The target was a putative gamma-glutamylcyclotransferase from Thermomonosporaceae, possibly a single domain of it: MDPEALFVYGSLQFPEVLFALIDRVPDHEPVAAEGWRVTTLPGRVYPGLVPARTTATGYLLTGLTPQEWQVLDAFEDPVYELVRVDLADGRHGWTYACNEGADVGPDDWSPEHFETQHLPAYVIRCEAWRRRYEASEQVS

The starting design was a 63-residue minibinder: QLPQPRPFKSRAEAEEFVRRLYREGYISERTLRGLLRSLKDAEQAYELLKGIIPVIEEERRQQ

Predicted structure:
Amino acid sequence: MDPEALFVYGSLQFPEVLFALIDRVPDHEPVAAEGWRVTTLPGRVYPGLVPARTTATGYLLTGLTPQEWQVLDAFEDPVYELVRVDLADGRHGWTYACNEGADVGPDDWSPEHFETQHLPAYVIRCEAWRRRYEASEQVS
Amino acid sequence: QLPQPRPFKSRAEAEEFVRRLYREGYISERTLRGLLRSLKDAEQAYELLKGIIPVIEEERRQQ
């Protein structure tokens, strides 16, 4: 199965973050993934995704290039692993879910809280990360 | 010198502070637009921008 679609539920839902990391906003549409919960991660402003008897809402990104996949994969926190996800509408995709070692909070993560309290600072961090990423690619 | 915010008297004063950060090269045009969209009132703006300054300092040290 070709992993052409990425389910995003956290910071990658925001166009500003996508622009900072890959210089464009891919095609995206609202979707849901049954059997998942978007939870806080202690010490981080961005969330994790864990199995649960609930439904996670987010967006499905499509049309990512191999280079864009490489950038996003390099950006993601090591607490995540890329796994298959079944979407409520019957489609399938990939998502960055918490691996078994992740320390997750008991609280649900709020995209509205992130947007109002953390998003501008997070974009600054993403832009800086992308500059360092580009520099490191030239060295190796 | 990285500007430091102090309590703003108005949202307009906070906007001026953000535009100064951009003019002086501390933030990108994209971040400028995002911050301007995020400002609601003087009190909220002060708290937001107080939190932004350390992030700018940290990221500049890591370059």

The site lay on target helices, taking in E16, F19, A20 and much of the stretch from E115 to R132. It combined nonpolar side chains, including F19, P120 and I124, with the acids E16 and E127 and the bases R125 and R132. The binder faced it mainly with helices 2 and 3.

All structures and binding outcomes described here came from computation, and none was measured. Each round made substitutions in the template, the best design up to that point, and was compared with it.

## Round 1: E59W

E59W was predicted to be deleterious. In binder helix 3, E59 had formed salt bridges with target R125 and R132 and rested against R125 and A128. Tryptophan is bulky and uncharged, so it could not have kept those bridges. The variant could not be placed reliably on the target, leaving its contacts unknown.

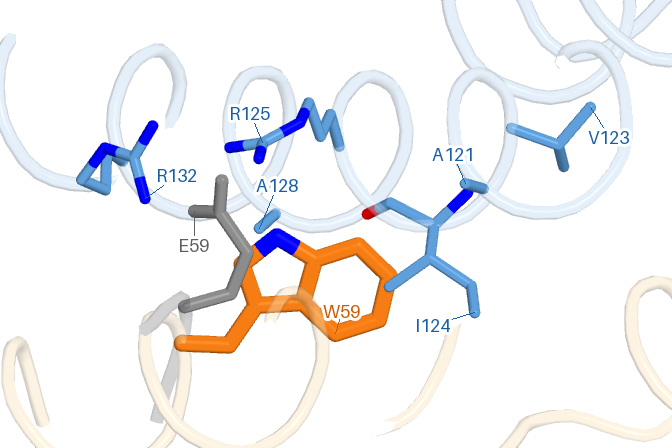
E59W overlaid on the template's pose near target R125, A128 and R132, with the old side chain gray, the new one orange and target residues blue. The close-ups each come from a single predicted structure, whose polar contacts are dashed; the description keeps to bonds found in a majority of the models.

## Round 2: R30K+L35H+R37V

R30K+L35H+R37V, all in helix 2, ranked lower than the template. R30 had lain against target F19 and paired with E127, L35 had covered P120, and R37 had paired with E16. The substitutions shortened one basic side chain, removed another and made a nonpolar contact polar. With no dependable model of the complex, their effects could not be separated.

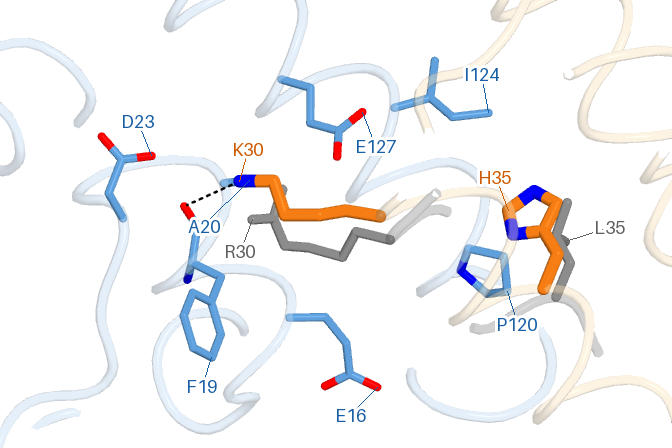
R30K and L35H with target E16, F19, P120 and E127.

## Round 3: S28T+T31I+S38N

S28T+T31I+S38N was expected to reduce affinity. Binder S28, in a loop, and T31, in helix 2, had both hydrogen-bonded to target E127. T31 also touched I124, while S38 only grazed P120. Isoleucine lacks the hydroxyl that bonded to E127, but the binding mode was uncertain and no single cause could be identified.

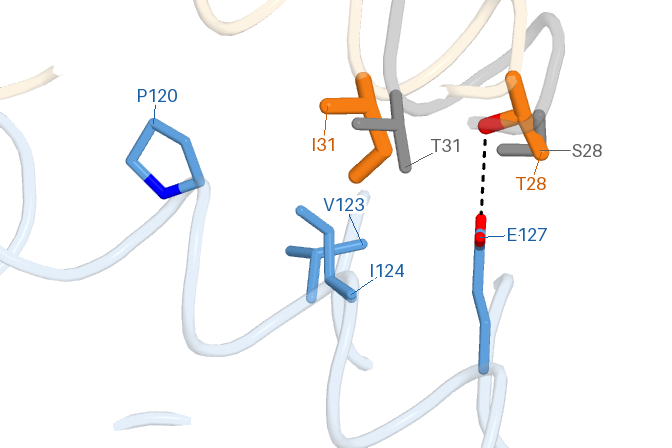
T31I and S28T near target I124 and E127.

## Round 4: L48M+V55G+Q62N

L48M+V55G+Q62N in helix 3 was predicted to destabilize the complex. L48 had only brushed target T116 and Q117, as Q62 had R132, whereas V55 sat against I124 and R125. Glycine removes that side chain and tends to weaken helices, making it a plausible cause, although the variant gave no trustworthy structure to check.

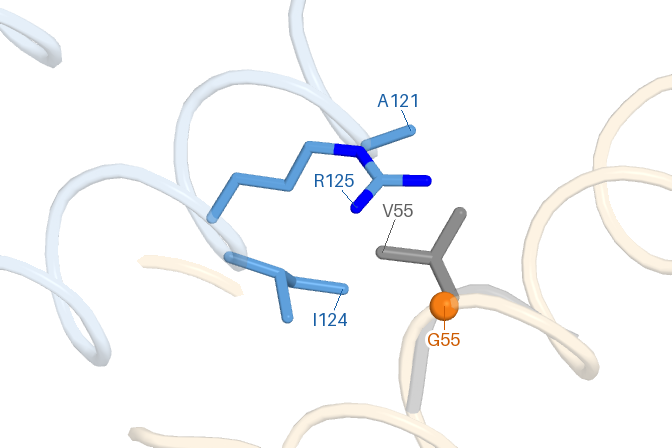
V55G overlaid on the template's pose beside target A121, I124 and R125.

## Round 5: E59Q

E59Q ranked lower. Glutamine keeps nearly the shape of glutamate without its charge, so the result suggested that the salt bridges to target R125 and R132 helped hold this template in place. The variant's own position on the target was unresolved.

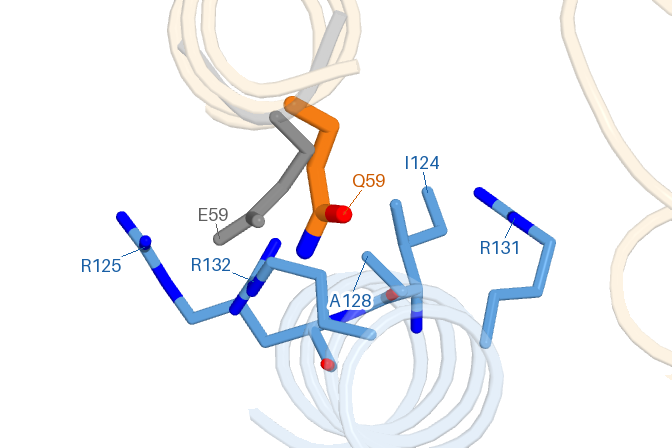
E59Q overlaid on the template's pose near target R125, A128 and R132.

## Round 6: I52M

I52M was predicted to be deleterious. From helix 3, I52 had nestled against target P120, A121 and I124. Methionine is also nonpolar, but it is unbranched and more flexible, and may have filled this spot less well. No reliable complex emerged to test that idea.

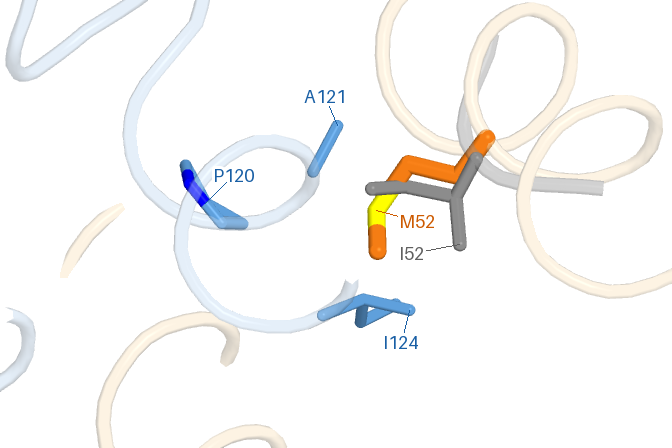
I52M with target P120, A121 and I124.

## Round 7: L35Q+K40E+V55I

L35Q+K40E+V55I was expected to reduce affinity. It put a polar amide where L35 had met target P120, reversed the charge of a loop residue that skimmed T116, and enlarged the side chain facing I124 and R125. Any of these could have contributed, and the placement was too uncertain to say which.

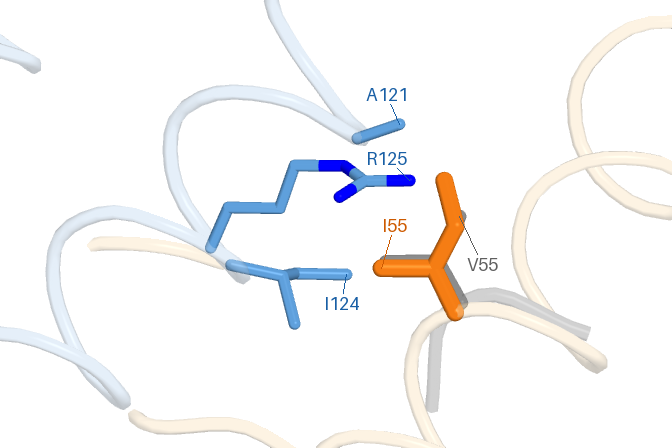
V55I beside target A121, I124 and R125.

## Round 8: G34V

G34V was predicted to stabilize the complex greatly. G34, in helix 2, had made no consistent contact with the target, whereas valine packed against E16, L119 and P120. The likely explanation was that glycine had left a gap over a largely nonpolar surface, which a small branched side chain could fill. As a lone substitution, G34V could take the credit, and this variant became the template.

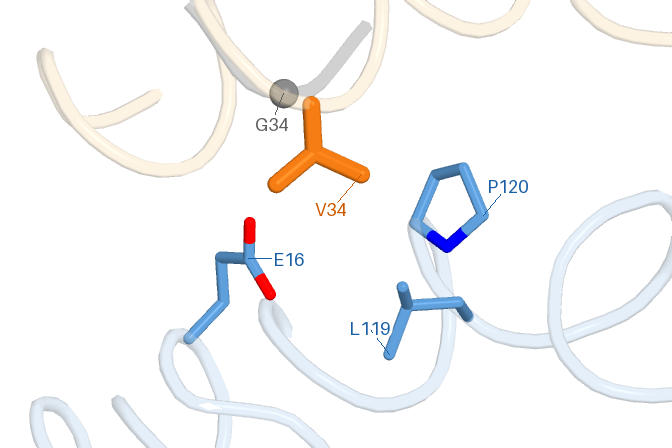
G34V with target E16, L119 and P120.

## Round 9: L48M+V55P+E58R

L48M+V55P+E58R ranked far lower. In the new template V55 lay against target A121, I124 and R125, while L48 and E58 only lightly touched T116 and R125, respectively. Proline disrupts a helix's backbone hydrogen bonds, and arginine at 58 could be repelled by R125. Both explanations remained inferences, since no credible binding mode was found.

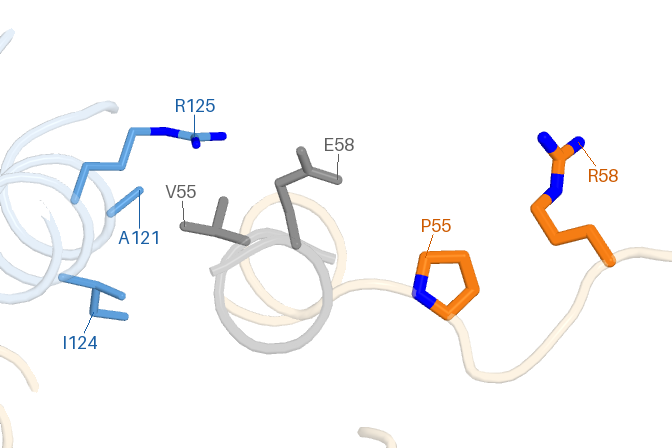
V55P and E58R overlaid on the template's pose near target A121, I124 and R125.

## Round 10: R30K

R30K on its own was predicted to be deleterious. In this template R30 packed against target E16 and F19. Lysine kept F19, left E16, reached A20 and E127, and formed a salt bridge with E127. Losing the E16 contact may have mattered, but the contacts did not clearly explain the result. An added salt bridge was no guarantee of a better design.

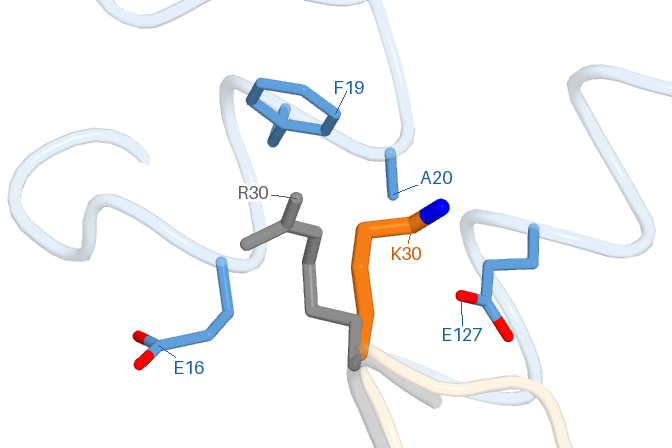
R30K among target E16, F19, A20 and E127.

## Round 11: R30L+T31V+L48V

R30L+T31V+L48V was expected to enhance affinity. L30 retained arginine's contacts with target E16 and F19 and added A20 and V123. V31 gave up threonine's hydrogen bond to E127 but touched V123 as well as I124. V48 met Q117, where leucine had only grazed T116.

Elsewhere, binder Q44 gained a hydrogen bond to the backbone of T116 and Q62 gained one to R132, while V55 lost its packing on A121 and E59 its packing on R125. Broader nonpolar coverage around V123 plausibly helped, although no substitution was isolated. All three were carried forward.

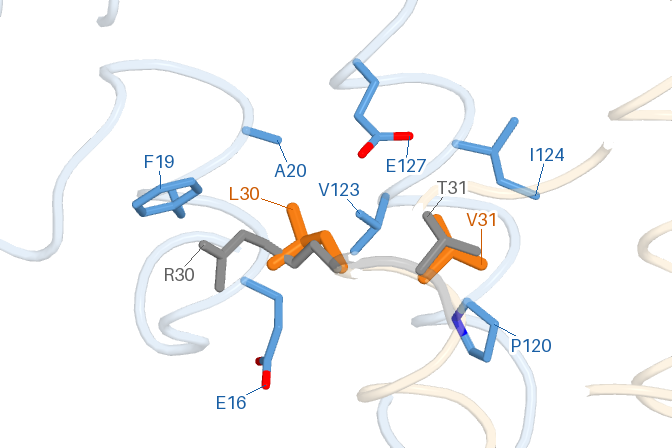
R30L and T31V with target F19, A20, V123 and I124.

## Round 12: V18A+S38V+Q62R

V18A+S38V+Q62R was predicted to be beneficial. Position 18, in helix 1, had no steady target contact before or after. Serine at 38 had been at the fringe of target E115, T116 and P120, and valine packed against E115 and P120, extending the nonpolar face of helix 2.

R62 lost glutamine's hydrogen bond to R132 and put a positive charge near both R125 and R132, while V48 lost touch with Q117. The packing of V38 may have outweighed these apparent costs, but that was not tested separately. The variant became the template with all three substitutions.

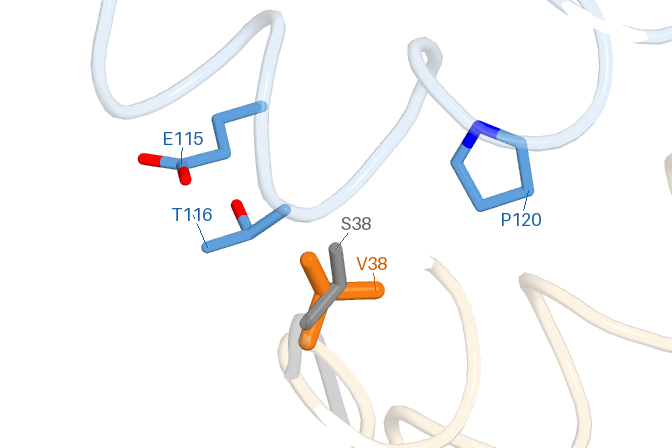
S38V beside target E115, T116 and P120.

## Round 13: S28N+V34W+Q44F

S28N+V34W+Q44F was predicted to destabilize the complex severely. S28 had hydrogen-bonded to target E127 and Q44 to the backbone of T116, a bond that a phenylalanine side chain cannot make. Tryptophan may also have been too large for valine's place against E16, L119 and P120. The variant lacked a convincing docked structure, so these possibilities stayed open.

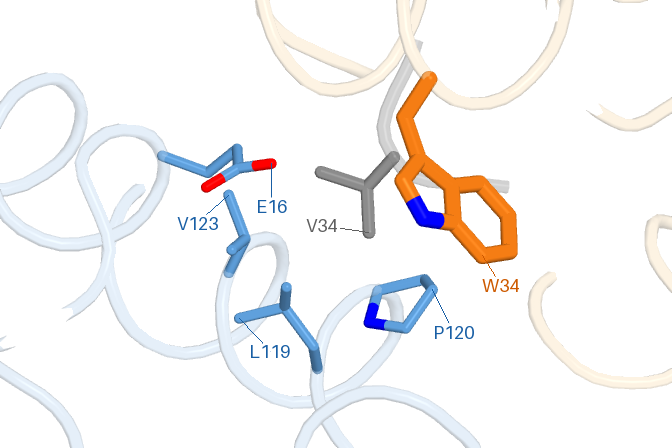
V34W with target E16, L119, P120 and V123.

## Round 14: E58S

E58S was predicted to be neutral, and the template was kept. E58 had formed a salt bridge with target R125, whereas serine made no lasting contact. Binder R62 also ceased to sit close to R125. The bridge apparently contributed little, or its loss was offset by reduced repulsion.

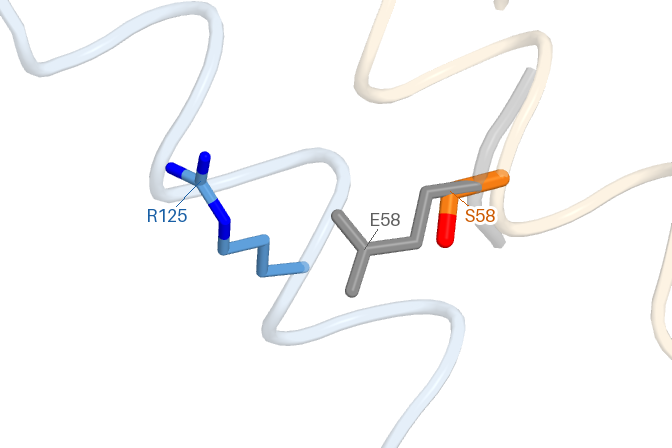
E58S near target R125.

## Round 15: E58D

E58D ranked about level with the template, which again stayed. Aspartate, though shorter, preserved the salt bridge to target R125. Together with the serine result, this suggested that position 58 tolerated changes in both length and the presence of an acid.

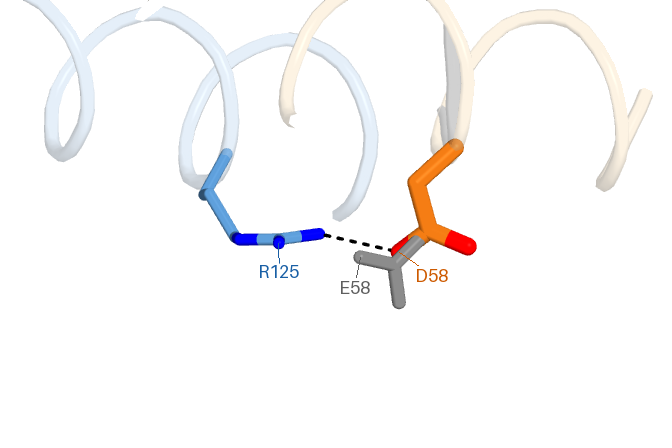
E58D near target R125.

## Round 16: V31I+V34H+R37L

V31I+V34H+R37L was expected to reduce affinity sharply. I31 kept target V123 and I124 and also touched E127. H34 retained valine's packing partners and added a hydrogen bond to E16. L37, however, made no steady contact, whereas arginine had formed salt bridges with E16 and E115.

Binder V55 regained A121, but L30 lost V123, and V38 lost E115 and P120. Larger side chains at 31 and 34 may have displaced helix 2 just as it lost its charged anchor, although their separate costs were unknown.

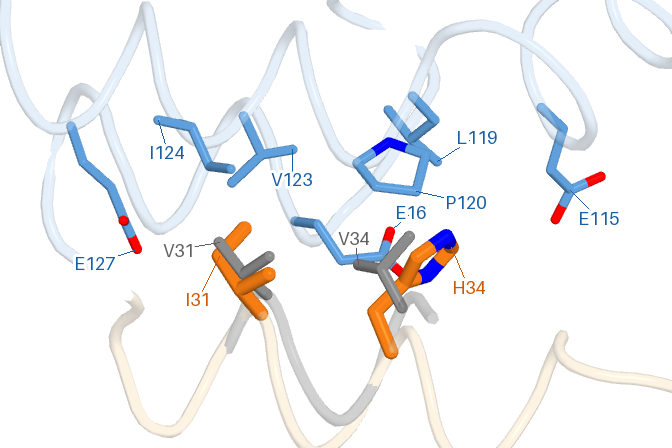
V34H and V31I with target E16, L119, P120, V123, I124 and E127.

## Round 17: S28T+L30N+E59Q

S28T+L30N+E59Q was predicted to be neutral and was not carried forward. T28 kept the hydrogen bond to target E127 and added packing there. N30 still touched E16 and F19, but exchanged A20 and V123 for hydrogen bonds to E127 and the backbone of E16. Q59 stayed against A128, replacing both salt bridges with a hydrogen bond to R132.

Elsewhere V55 gained A121, while the V38–P120 contact, the Q44–T116 hydrogen bond and the E58–R125 bridge disappeared. E59Q had ranked lower in round 5, so either the new hydrogen bonds compensated or this template depended less on that charge.

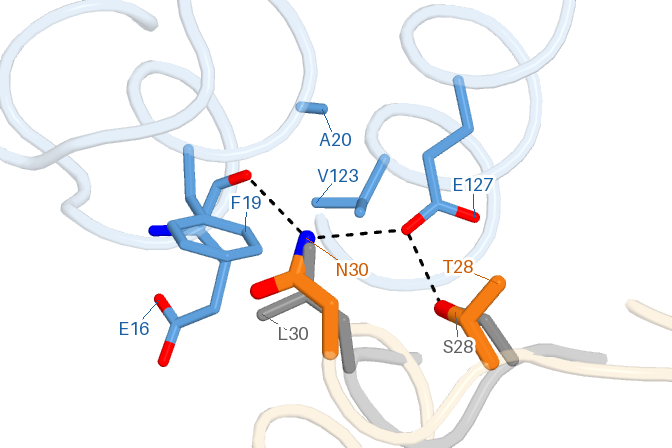
L30N and S28T with target E16, F19, A20, V123 and E127.

## What the target wants from a binder

The best design was the round 12 template, V18A+R30L+T31V+G34V+S38V+L48V+Q62R relative to the start. It ranked far higher than the starting design, and its interface was modelled with confidence.

Its sequence was: QLPQPRPFKSRAEAEEFARRLYREGYISELVLRVLLRVLKDAEQAYEVLKGIIPVIEEERRRQ

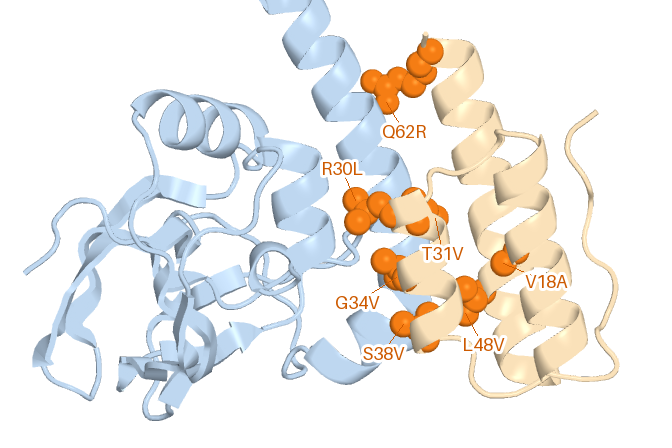
The whole final complex, with the target pale blue, the binder pale orange and side chains that differ from the start as orange spheres.

The predictions favored compact nonpolar side chains over target L119, P120, V123 and I124. The clearest evidence was for valine at binder position 34. V31 and V38 extended that surface, though each arrived in a group, and L35, I52 and V55 were retained throughout. At 52, isoleucine was preferred to methionine. Position 30 did best when it touched both E16 and F19, with leucine or, in one combination, asparagine.

Around this core, the favored design placed R37 between target E16 and E115, a hydroxyl at 28 for E127, Q44 by the backbone of T116, and E59 between R125 and R132. The charge at 59 appeared to matter in the starting design but could be spared in a later combination. Position 58 accepted glutamate, aspartate or serine, and A18, V48 and R62 had no demonstrated benefit of their own.

The predictions argued against lysine at 30 and tryptophan at 59. Less directly, because these changes came in groups, they also discouraged large rings at 34, isoleucine at 31, polar residues at 35, loss of arginine at 37, and glycine or proline at 55.